Round by Round: Fitting an Antibody Fv to a RidA Family Protein

The target is a RidA family protein from Alphaproteobacteria. All structures and binding outcomes here are computed, a prediction model's reasonable guesses and not laboratory measurements.

Target sequence: MADNGVKILDPDGAFKPTGTWSLGTRAGDFVFVAGMRGLDPKTNLLVEGVEARITQAFLNMQLIAKSEGATLQDAVRLVVYVTDMDLYRGVTNQVQEKLWDGGPFPPRTILEVAGLNQEDFFEVEGTFYAPQ
Starting antibody, heavy and light variable domains, each numbered sequentially from its first residue: VH: EVQLVESGGGLVQPDGSLRLSCAVSGYTLAGGRYSNWIRQAPGKGLEWVASVDRDGNAYYNPSVKGRITISRDDSKNTFYLQMNSLRAEDTAVYYCARYASEEDDEPQLVWGQGTLVTVSS VL: DIQLTQSPSSLSASVGDRVTITCRASQSNKKPGFIIRNWYQQKPGKAPKLLIYAASLLVSGVPSRFSGSGSGTDFTLTISSLQPEDFATYYCQQRLSYLWTFGQGTKVEIK

The predicted pose of the binder on its target:
């Protein structure tokens, strides 16, 4: 744990950051997960299919949260980034329905952005309640 | 409730011009990503004609490029299809349409009632 | 330009039949994970109705006998047990950014 009470997370089985960012941090009872895209953690390639890629992005976020004892159901905040609200928000909503088993759902901001890395269309970040 | 209402169709001679309007209610054009025109010739399938985005960029089916202009007026919550040099193959019902997802809803596809354009000599 | 070709262009079927309509894109897209694949039903004199979006997601209120599947260049609409109200023309569509691409339609008629 850093001197300021922030623990950098680098769980086994996650992909490695390629720049000036960490996969997540813990501060007290909360875990903060970096923006996740729909990369297959085994191949490091983007999953094909809109629904499948969005699902994988949430699962990548959960992989980081699970390293600290939390699951998607422990999310207290989501931010979702899409490049086209008309095309991708509805699919995102259906993926969340499945992954949260119909609810309850965490607070969420969803916004439309001009672009994402590698010209991708979806990214999600989350904060989790994970008391130890 | 989202509604789109087309107007401006009618009978026109070849090489003539016509301006179609789509009046929108239930949302603002500035808030929508794309405003779209789709047409359907009698007894034929659906064909995308043109779209305009919220920044005013216009996109066209190659089959109509150079003869058709899409535009919008956010103050009237209305978008337009200006059709010039009309040909017989432009005879169709013209629909305005919105494919959009509201907050917690699945995608909604809302069409207007359509306006008939007939090009005949 | 990418064209969508539906198979068959028309069919005759009886109430209770299983119906499958296939849509094929003329070429693979550069970014296949971005493409939204939809199915529409259109009855005479009416605007098209969205049945399925994103290849397999069923619109609320659409009967569960409708299903969609597929990836890559091919995707399908299946009606597991045709009902009298299902006699209509069906269109496949793909969306990418501003672009709307429609198949030519498949007319489903009563035998």
């Amino acid at each position: 744990m850093a001197d300021n009470g922030v623990k950098i997370l680098d769980p086994d089985g996650a992909f490695k950051p390629t720049g000036t960012w960490s996969l997540g941090t813990r501060a007290g009872d909360f875990v903060f997960v970096a923006g996740m895209r729909g990369l297959d953690p085994k191949t490091n390639l983007l999953v094909e299919g809109v629904e499948a890629r969005i699902t994988q992005a949430f699962l990548n976020m959960q992989l980081i949260a699970k390293s600290e004892g939390a699951t998607l159901q422990d999310a207290v905040r989501l931010v979702v980034y899409v490049t086209d609200m008309d095309l991708y928000r509805g699919v995102t909503n259906q993926v969340q329905e499945k992954l949260w088993d119909g609810g309850p759902f965490p607070p969420r901001t969803i916004l439309e952005v001009a672009g994402l890395n590698q010209e991708d269309f979806f990214e999600v970040e989350g904060t989790f309640y994970a008391p130890q | 409730e989202v509604q789109l209402v087309e107007s401006g169709g009618g009978l026109v001679q070849p090489d003539g011009s016509l301006r179609l309007s789509c009046a929108v209610s239930g949302y603002t054009l500035a808030g929508g990503r794309y405003s779209n025109w789709i047409r359907q010739a009698p007894g034929k399938g659906l064909e995308w004609v043109a779209s305009v985005d919220r920044d005013g960029n216009a996109y066209y089916n190659p089959s109509v490029k150079g003869r058709i202009t899409i535009s919008r007026d956010d103050s009237k919550n209305t978008f337009y299809l200006q059709m010039n040099s009309l040909r017989a193959e432009d005879t169709a019902v013209y629909y305005c349409a919105r494919y959009a997802s509201e907050e917690d809803d699945e995608p909604q596809l809302v069409w207007g009632q359509g306006t008939l354009v007939t090009v005949s000599s | 330009d990418i064209q969508l070709t539906q198979s068959p262009s028309s069919l005759s079927a009886s109430v209770g039949d299983r119906v499958t309509i296939t849509c094929r894109a003329s070429q693979s897209n550069k970014k296949p994970g971005f493409i939204i694949r939809n199915w529409y039903q259109q009855k005479p004199g009416k605007a098209p109705k969205l049945l399925i979006y994103a290849a397999s997601l069923l619109v609320s209120g659409v009967p569960s006998r409708f299903s969609g599947s597929g990836s890559g260049t091919d995707f399908t609409l299946t009606i597991s047990s045709l009902q009298p109200e299902d006699f209509a023309t069906y269109y496949c569509q793909q969306r990418l950014s501003y672009l709307w691409t429609f198949g030519q339609g498949t007319k489903v008629e009563i035998k």

Round 1 makes one edit, heavy D104→S, in the third heavy CDR loop (H3). Predicted binding is much weaker. In the starting design D104 makes only slight contact with the target's N93, and with serine there the model finds no placement it trusts. The edit removes a negative charge, but so slight a contact does not explain so large a fall. D104 stays.

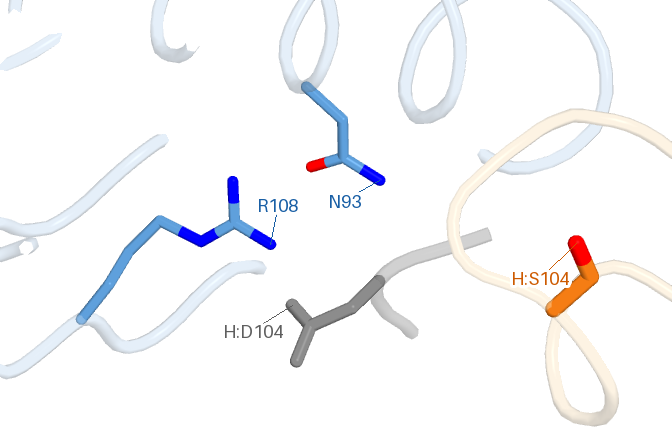
Heavy D104→S laid onto the earlier design's pose, old side chain gray, new one orange, and the target's N93 and R108 blue. These views use one predicted model apiece and draw its polar contacts as dashes; the discussion ignores those that don't recur across predictions.

Round 2 pairs heavy S101→T in H3 with light F34→Y in the first light CDR loop (L1), and is expected to reduce affinity severely. S101 bonds through its backbone to the target's R89 and through its side chain to the backbone of G90. F34 hydrogen-bonds through its backbone to Y88 and lies against E119, D120 and F121. The variant has no reliable pose, so its contacts are unknown. Perhaps the added methyl or the added hydroxyl fits poorly, but the pair cannot say which. Both edits are dropped.

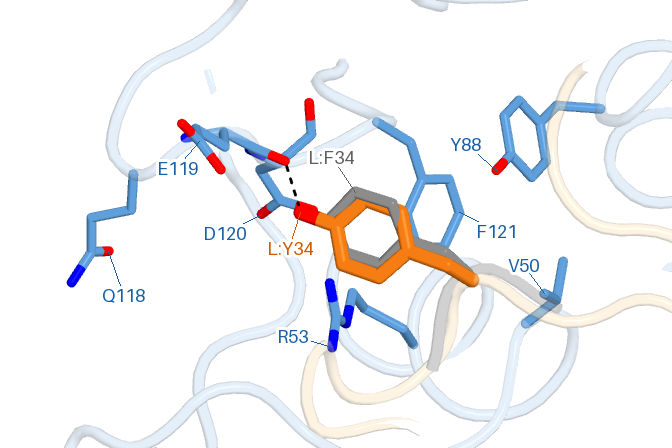
Light F34→Y, with the target's V50, R53, Y88, Q118, E119, D120 and F121.

Round 3 combines heavy R33→K in H1 with light L57→F in L2, and this version is expected to be a stronger binder. K33 keeps everything R33 had: a side-chain hydrogen bond to the backbone of the target's T83, and packing and salt bridges with D84 and E112. L57 rests on V91 and Q94, while F57 covers E51 and Q94. Nearby, light Y53 gives up its packing on V91 and gains a hydrogen bond to Q94. The larger aromatic surface of F57 may help, though the pair does not prove it. Both edits join the current lead.

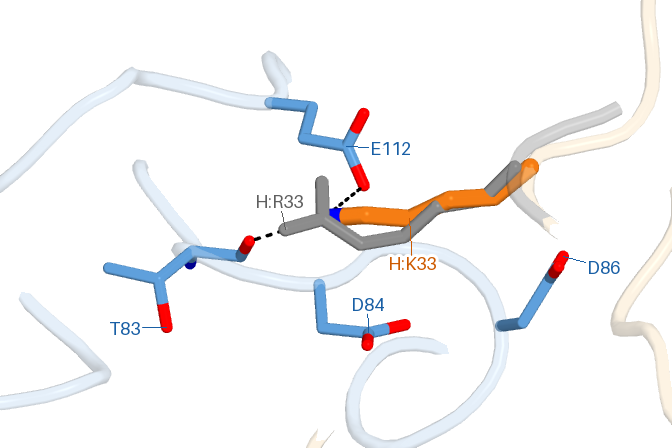
Heavy R33→K, with the target's T83, D84, D86 and E112.

Round 4 tries heavy Y34→G in H1 and light F57→M in L2, and predicted affinity falls sharply. Y34 lightly touches the target's D84 and D86, and F57 covers E51 and Q94. The model cannot place the variant with confidence. Both edits remove an aromatic ring, which may be the problem, but their shares cannot be separated. The current lead keeps Y34 and F57.

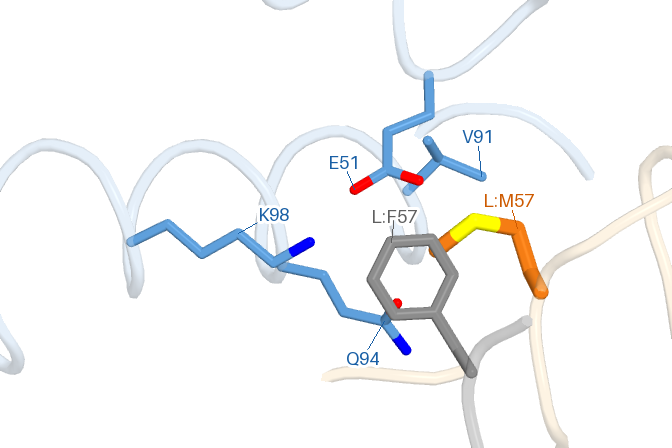
Light F57→M, with the target's E51, V91, Q94 and K98.

Round 5 changes heavy E103→R in H3 and light F34→A in L1, and predicted binding is stronger. E103 has slight contact with the target's R89 and N93, whereas R103 has no lasting contact. A34 keeps the backbone hydrogen bond to Y88 and still packs on F121, but no longer reaches E119 or D120. Heavy K33 also loses its salt bridge with D84. With fewer contacts overall, the list does not explain the gain; it suggests only that the large ring at 34 is not needed. Both edits are carried forward.

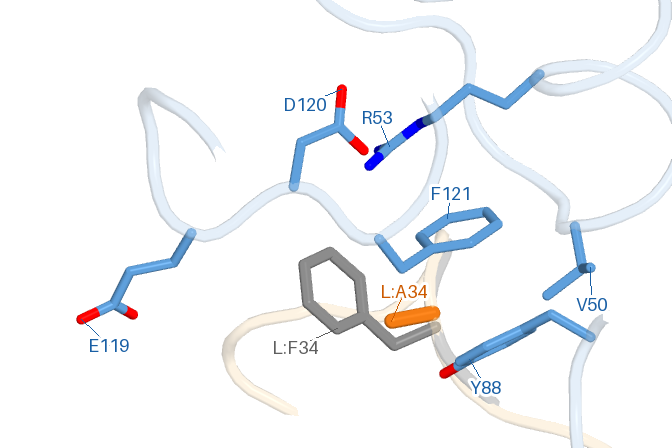
Light F34→A, with the target's V50, R53, Y88, E119, D120 and F121.

Round 6 places two acids in L1, light K31→D and light G33→E, and the pair is predicted to be harmful. K31 sits lightly by the target's E119, and D31 has no steady partner. G33 shares a backbone-to-backbone hydrogen bond with V50; E33 instead packs on E48 and R53, with its negative charge close to that of E48. Repulsion between acids is a likely part of the cost. K31 and G33 remain.

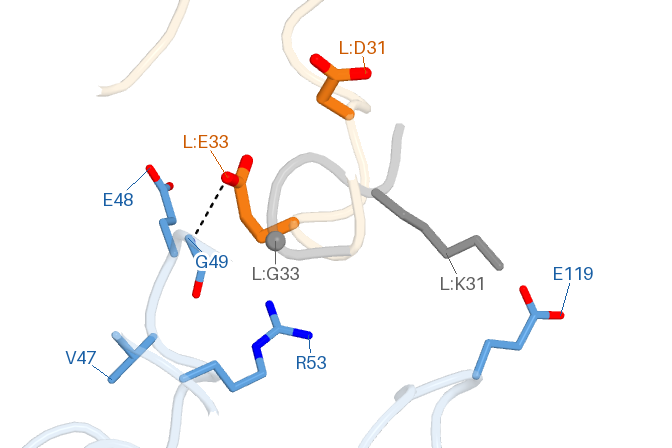
Light K31→D and G33→E, with the target's V47, E48, G49, R53 and E119.

Round 7 is a single edit, light F57→I in L2, and the result is expected to be a far weaker binder. F57 packs on the target's E51, V91 and Q94; I57 keeps V91 and Q94 but loses E51. Light Y53 also loses its hydrogen bond to Q94, while heavy P107 gains packing on G90. Since nothing else is edited, the fall belongs to this position, and the likely reason is the loss of a broad, flat ring. F57 stays.

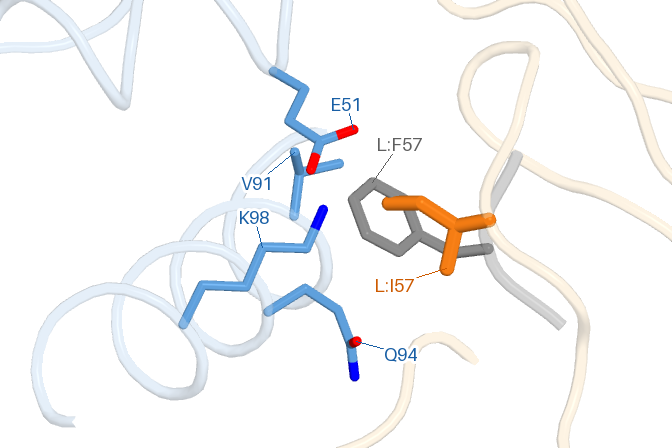
Light F57→I, with the target's E51, V91, Q94 and K98.

Round 8 replaces two tyrosines, heavy Y99→N in H3 and light Y53→L in the framework beside L2. Predicted affinity falls a long way. Y99 packs on the target's D86, and Y53 hydrogen-bonds to Q94. No dependable pose emerges for the variant. Leucine cannot make a side-chain hydrogen bond and asparagine has no ring, so either loss could matter. Both tyrosines are retained.

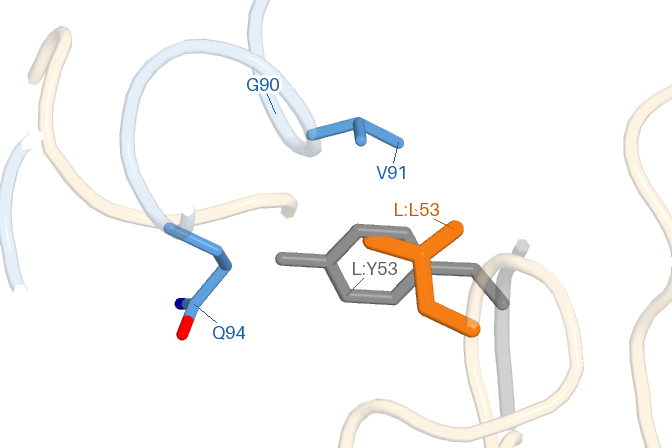
Light Y53→L, with the target's G90, V91 and Q94.

Round 9 edits H3 twice, heavy R103→V and heavy E106→Q, and the pair is predicted to be harmless, with binding about unchanged. Neither R103 nor V103 holds a steady contact with the target. E106 grazes G90, and Q106 does not hold even that. Side chains that do so little at the interface can plausibly change at little cost. With no gain to keep, the current lead stands.

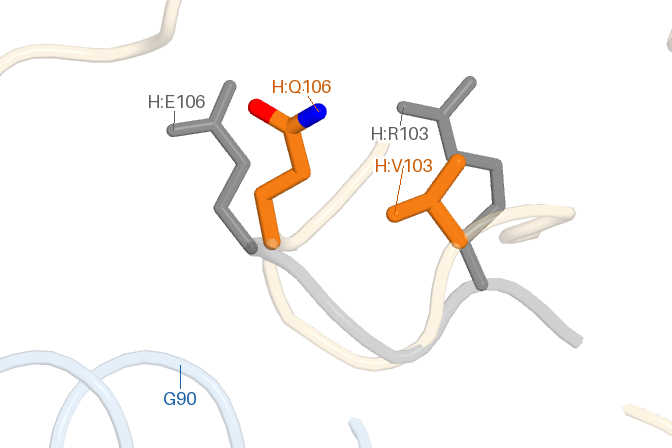
Heavy R103→V and E106→Q, with the target's G90.

Round 10 brings light G33→R in L1 together with light S97→P in L3, and predicted binding is much weaker. G33 has its backbone-to-backbone hydrogen bond with the target's V50, and S97 only brushes D84 and L87. The variant's pose is not trustworthy. A long arginine may not fit where glycine has no side chain at all, though proline could share the blame. Neither edit is kept.

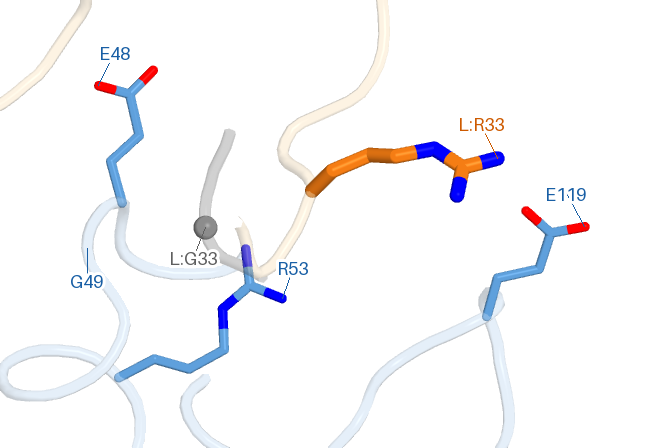
Light G33→R laid onto the earlier design's pose, with the target's E48, G49, R53 and E119.

Round 11 tests heavy S101→W in H3 with light R95→K in L3, and the two together are expected to reduce affinity greatly. S101 has a backbone hydrogen bond to the target's R89; W101 packs on M85 and R89 instead. K95 packs on L87 just as R95 does. Elsewhere, heavy K33 loses its packing on D84 and light Y53 its hydrogen bond to Q94. The bulk of tryptophan may disturb these neighbors, but the edits were not tried apart. S101 and R95 stay.

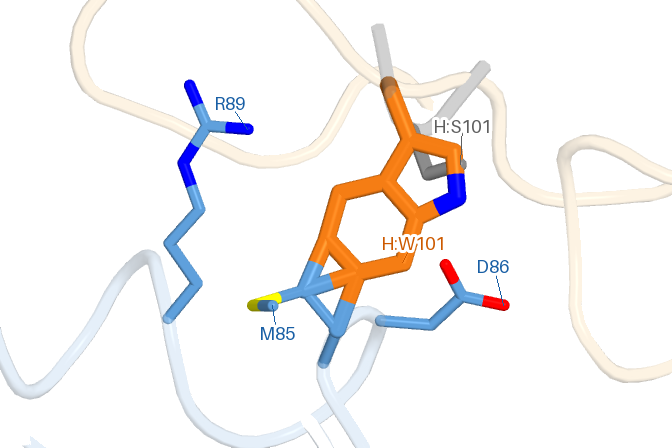
Heavy S101→W, with the target's M85, D86 and R89.

Round 12 returns to L1 with light G33→R and light I36→T, and predicted affinity drops steeply. G33 again offers its backbone bond to the target's V50, while I36 packs on V50, L87 and Y88. The model gives no confident placement. Threonine is smaller and more polar than isoleucine, a poor exchange beside V50 and L87, but arginine at 33 may be costly too. The current lead is unchanged.

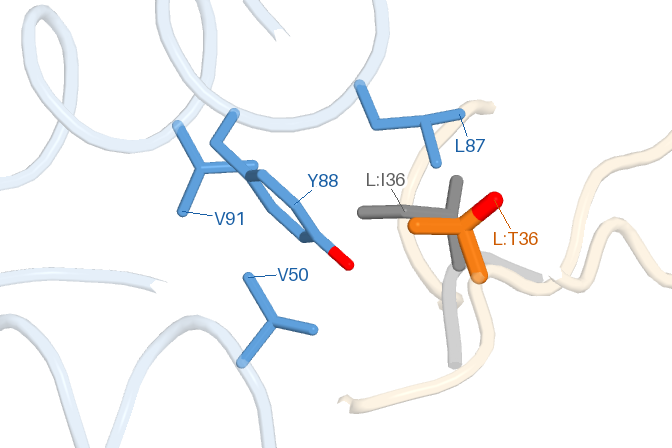
Light I36→T, with the target's V50, L87, Y88 and V91.

Round 13 sets heavy K33→R in H1 beside light P32→I in L1, and predicted binding is about the same. R33 repeats the contacts of K33 with the target's T83, D84 and E112, and adds a salt bridge with D84. P32 barely meets E48, while I32 packs on it. Lysine and arginine both carry the positive charge that suits these acids, which may be why little changes. The lead keeps K33 and P32.

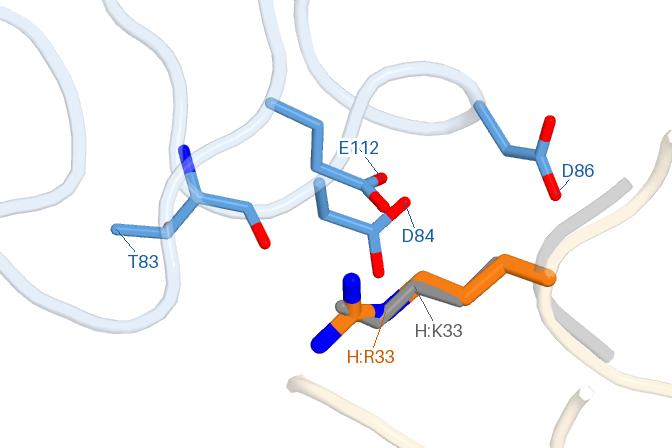
Heavy K33→R, with the target's T83, D84, D86 and E112.

Round 14 joins heavy Y34→K in H1 to heavy P107→G in H3, and is predicted to be very harmful. Y34 lightly touches the target's D84 and D86; K34 forms a salt bridge with D84. G107 keeps the same slight contacts with D86 and G90 as P107. Meanwhile K33 loses its hydrogen bond to the backbone of T83 and its packing on D84, gains a salt bridge with D86, and comes near the like charge of R89. Light G33 gains a backbone hydrogen bond to E48. The second lysine may compete with K33 for the same acids. Both edits are set aside.

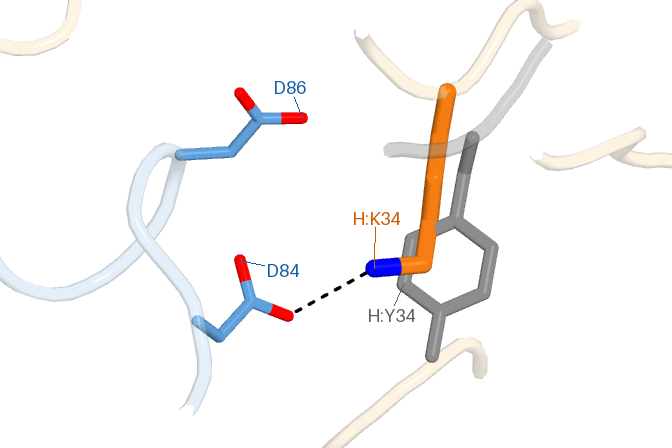
Heavy Y34→K, with the target's D84 and D86.

Round 15 couples heavy S101→T in H3 with light F57→Y in L2, and the pair is expected to be a weaker binder. S101's backbone hydrogen bond to the target's R89 shrinks to a light touch from T101. Y57 gains a hydrogen bond to E51 and still packs on E51 and Q94, but gives up V91. The added hydroxyl is polar, which may suit V91 poorly; the change at 101 may matter as much. S101 and F57 stay.

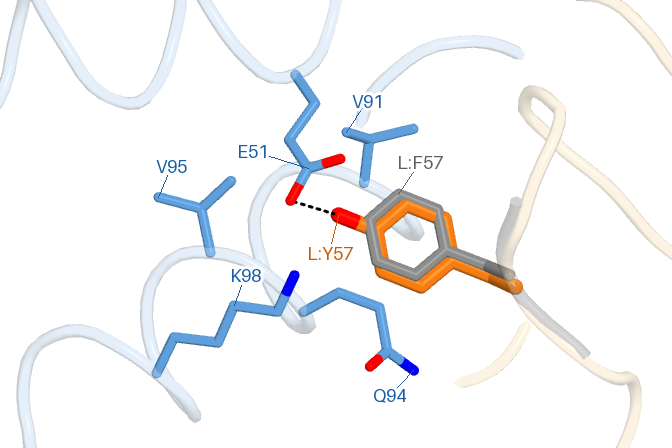
Light F57→Y, with the target's E51, V91, Q94, V95 and K98.

Round 16 makes heavy D104→S again, now on a lead that already carries K33, R103, A34 and F57, and predicted affinity rises. In this lead D104 has a salt bridge with the target's R89 and a backbone hydrogen bond to N93. S104 has a backbone hydrogen bond to R89 instead. Losing a salt bridge would not normally help, so the contacts leave the gain unexplained. The opposite result in round 1 suggests that the effect depends on the edits made since. S104 enters the lead.

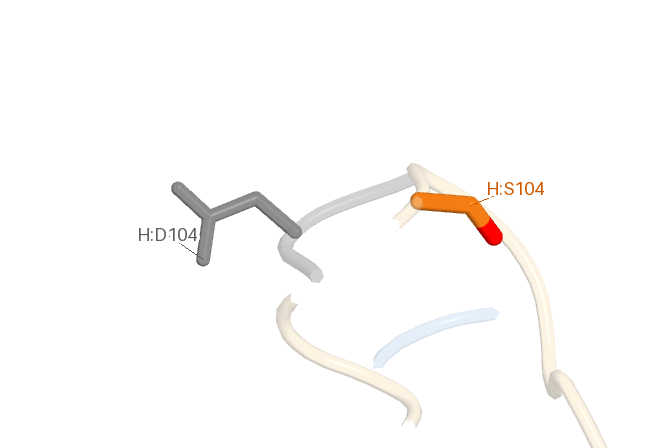
Heavy D104→S, with the old binder laid onto the new pose and no target residue close enough to be drawn.

That lead is the overall best, with heavy K33, R103 and S104 and light A34 and F57. It is predicted to bind far more strongly than the starting design, and the model is moderately confident in its interface.

Final antibody, heavy and light variable domains: VH: EVQLVESGGGLVQPDGSLRLSCAVSGYTLAGGKYSNWIRQAPGKGLEWVASVDRDGNAYYNPSVKGRITISRDDSKNTFYLQMNSLRAEDTAVYYCARYASERSDEPQLVWGQGTLVTVSS VL: DIQLTQSPSSLSASVGDRVTITCRASQSNKKPGAIIRNWYQQKPGKAPKLLIYAASFLVSGVPSRFSGSGSGTDFTLTISSLQPEDFATYYCQQRLSYLWTFGQGTKVEIK

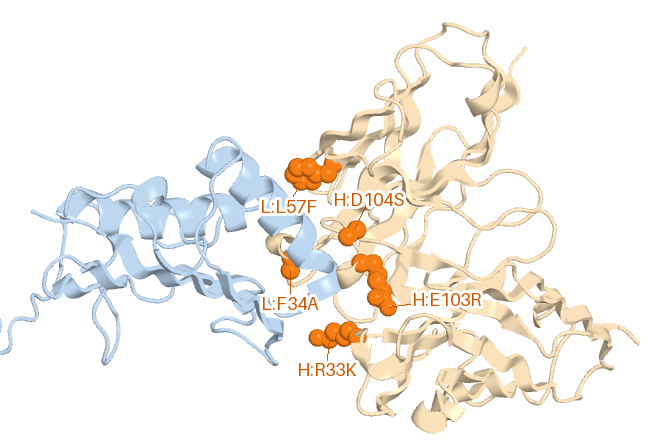
The whole final complex, target pale blue and binder pale orange, with the side chains that differ from the start as orange spheres.

What does this target want from a binder? The predictions favor a positive side chain at heavy 33, beside the target's T83, D84 and E112; lysine and arginine look nearly interchangeable. Heavy R54 also pairs with E112, though it was never varied. At light 31, lysine suits E119, and an acid was part of a weaker pair.

Light 57 has the clearest lesson: phenylalanine is favored over E51 and Q94, and isoleucine alone costs a great deal. Methionine and tyrosine also did worse there, but in company. Light I36 offers a greasy side chain to V50, L87 and Y88, and threonine came with a large loss in a pair.

Small residues seem to suit several places. Light G33 is best left as glycine, since every pair with glutamate or arginine there fell. Heavy S101 looks similar, with threonine and tryptophan both in losing pairs. Light 34 appears to accept alanine and not tyrosine, again judged only from pairs.

Keeping the tyrosines at heavy 34, heavy 99 and light 53 is the safer course, though no edit there was tested alone. Heavy 103 and 106 look tolerant. Heavy 104 favors serine only in the later design, so an edit that fails early can merit a second try once its surroundings change.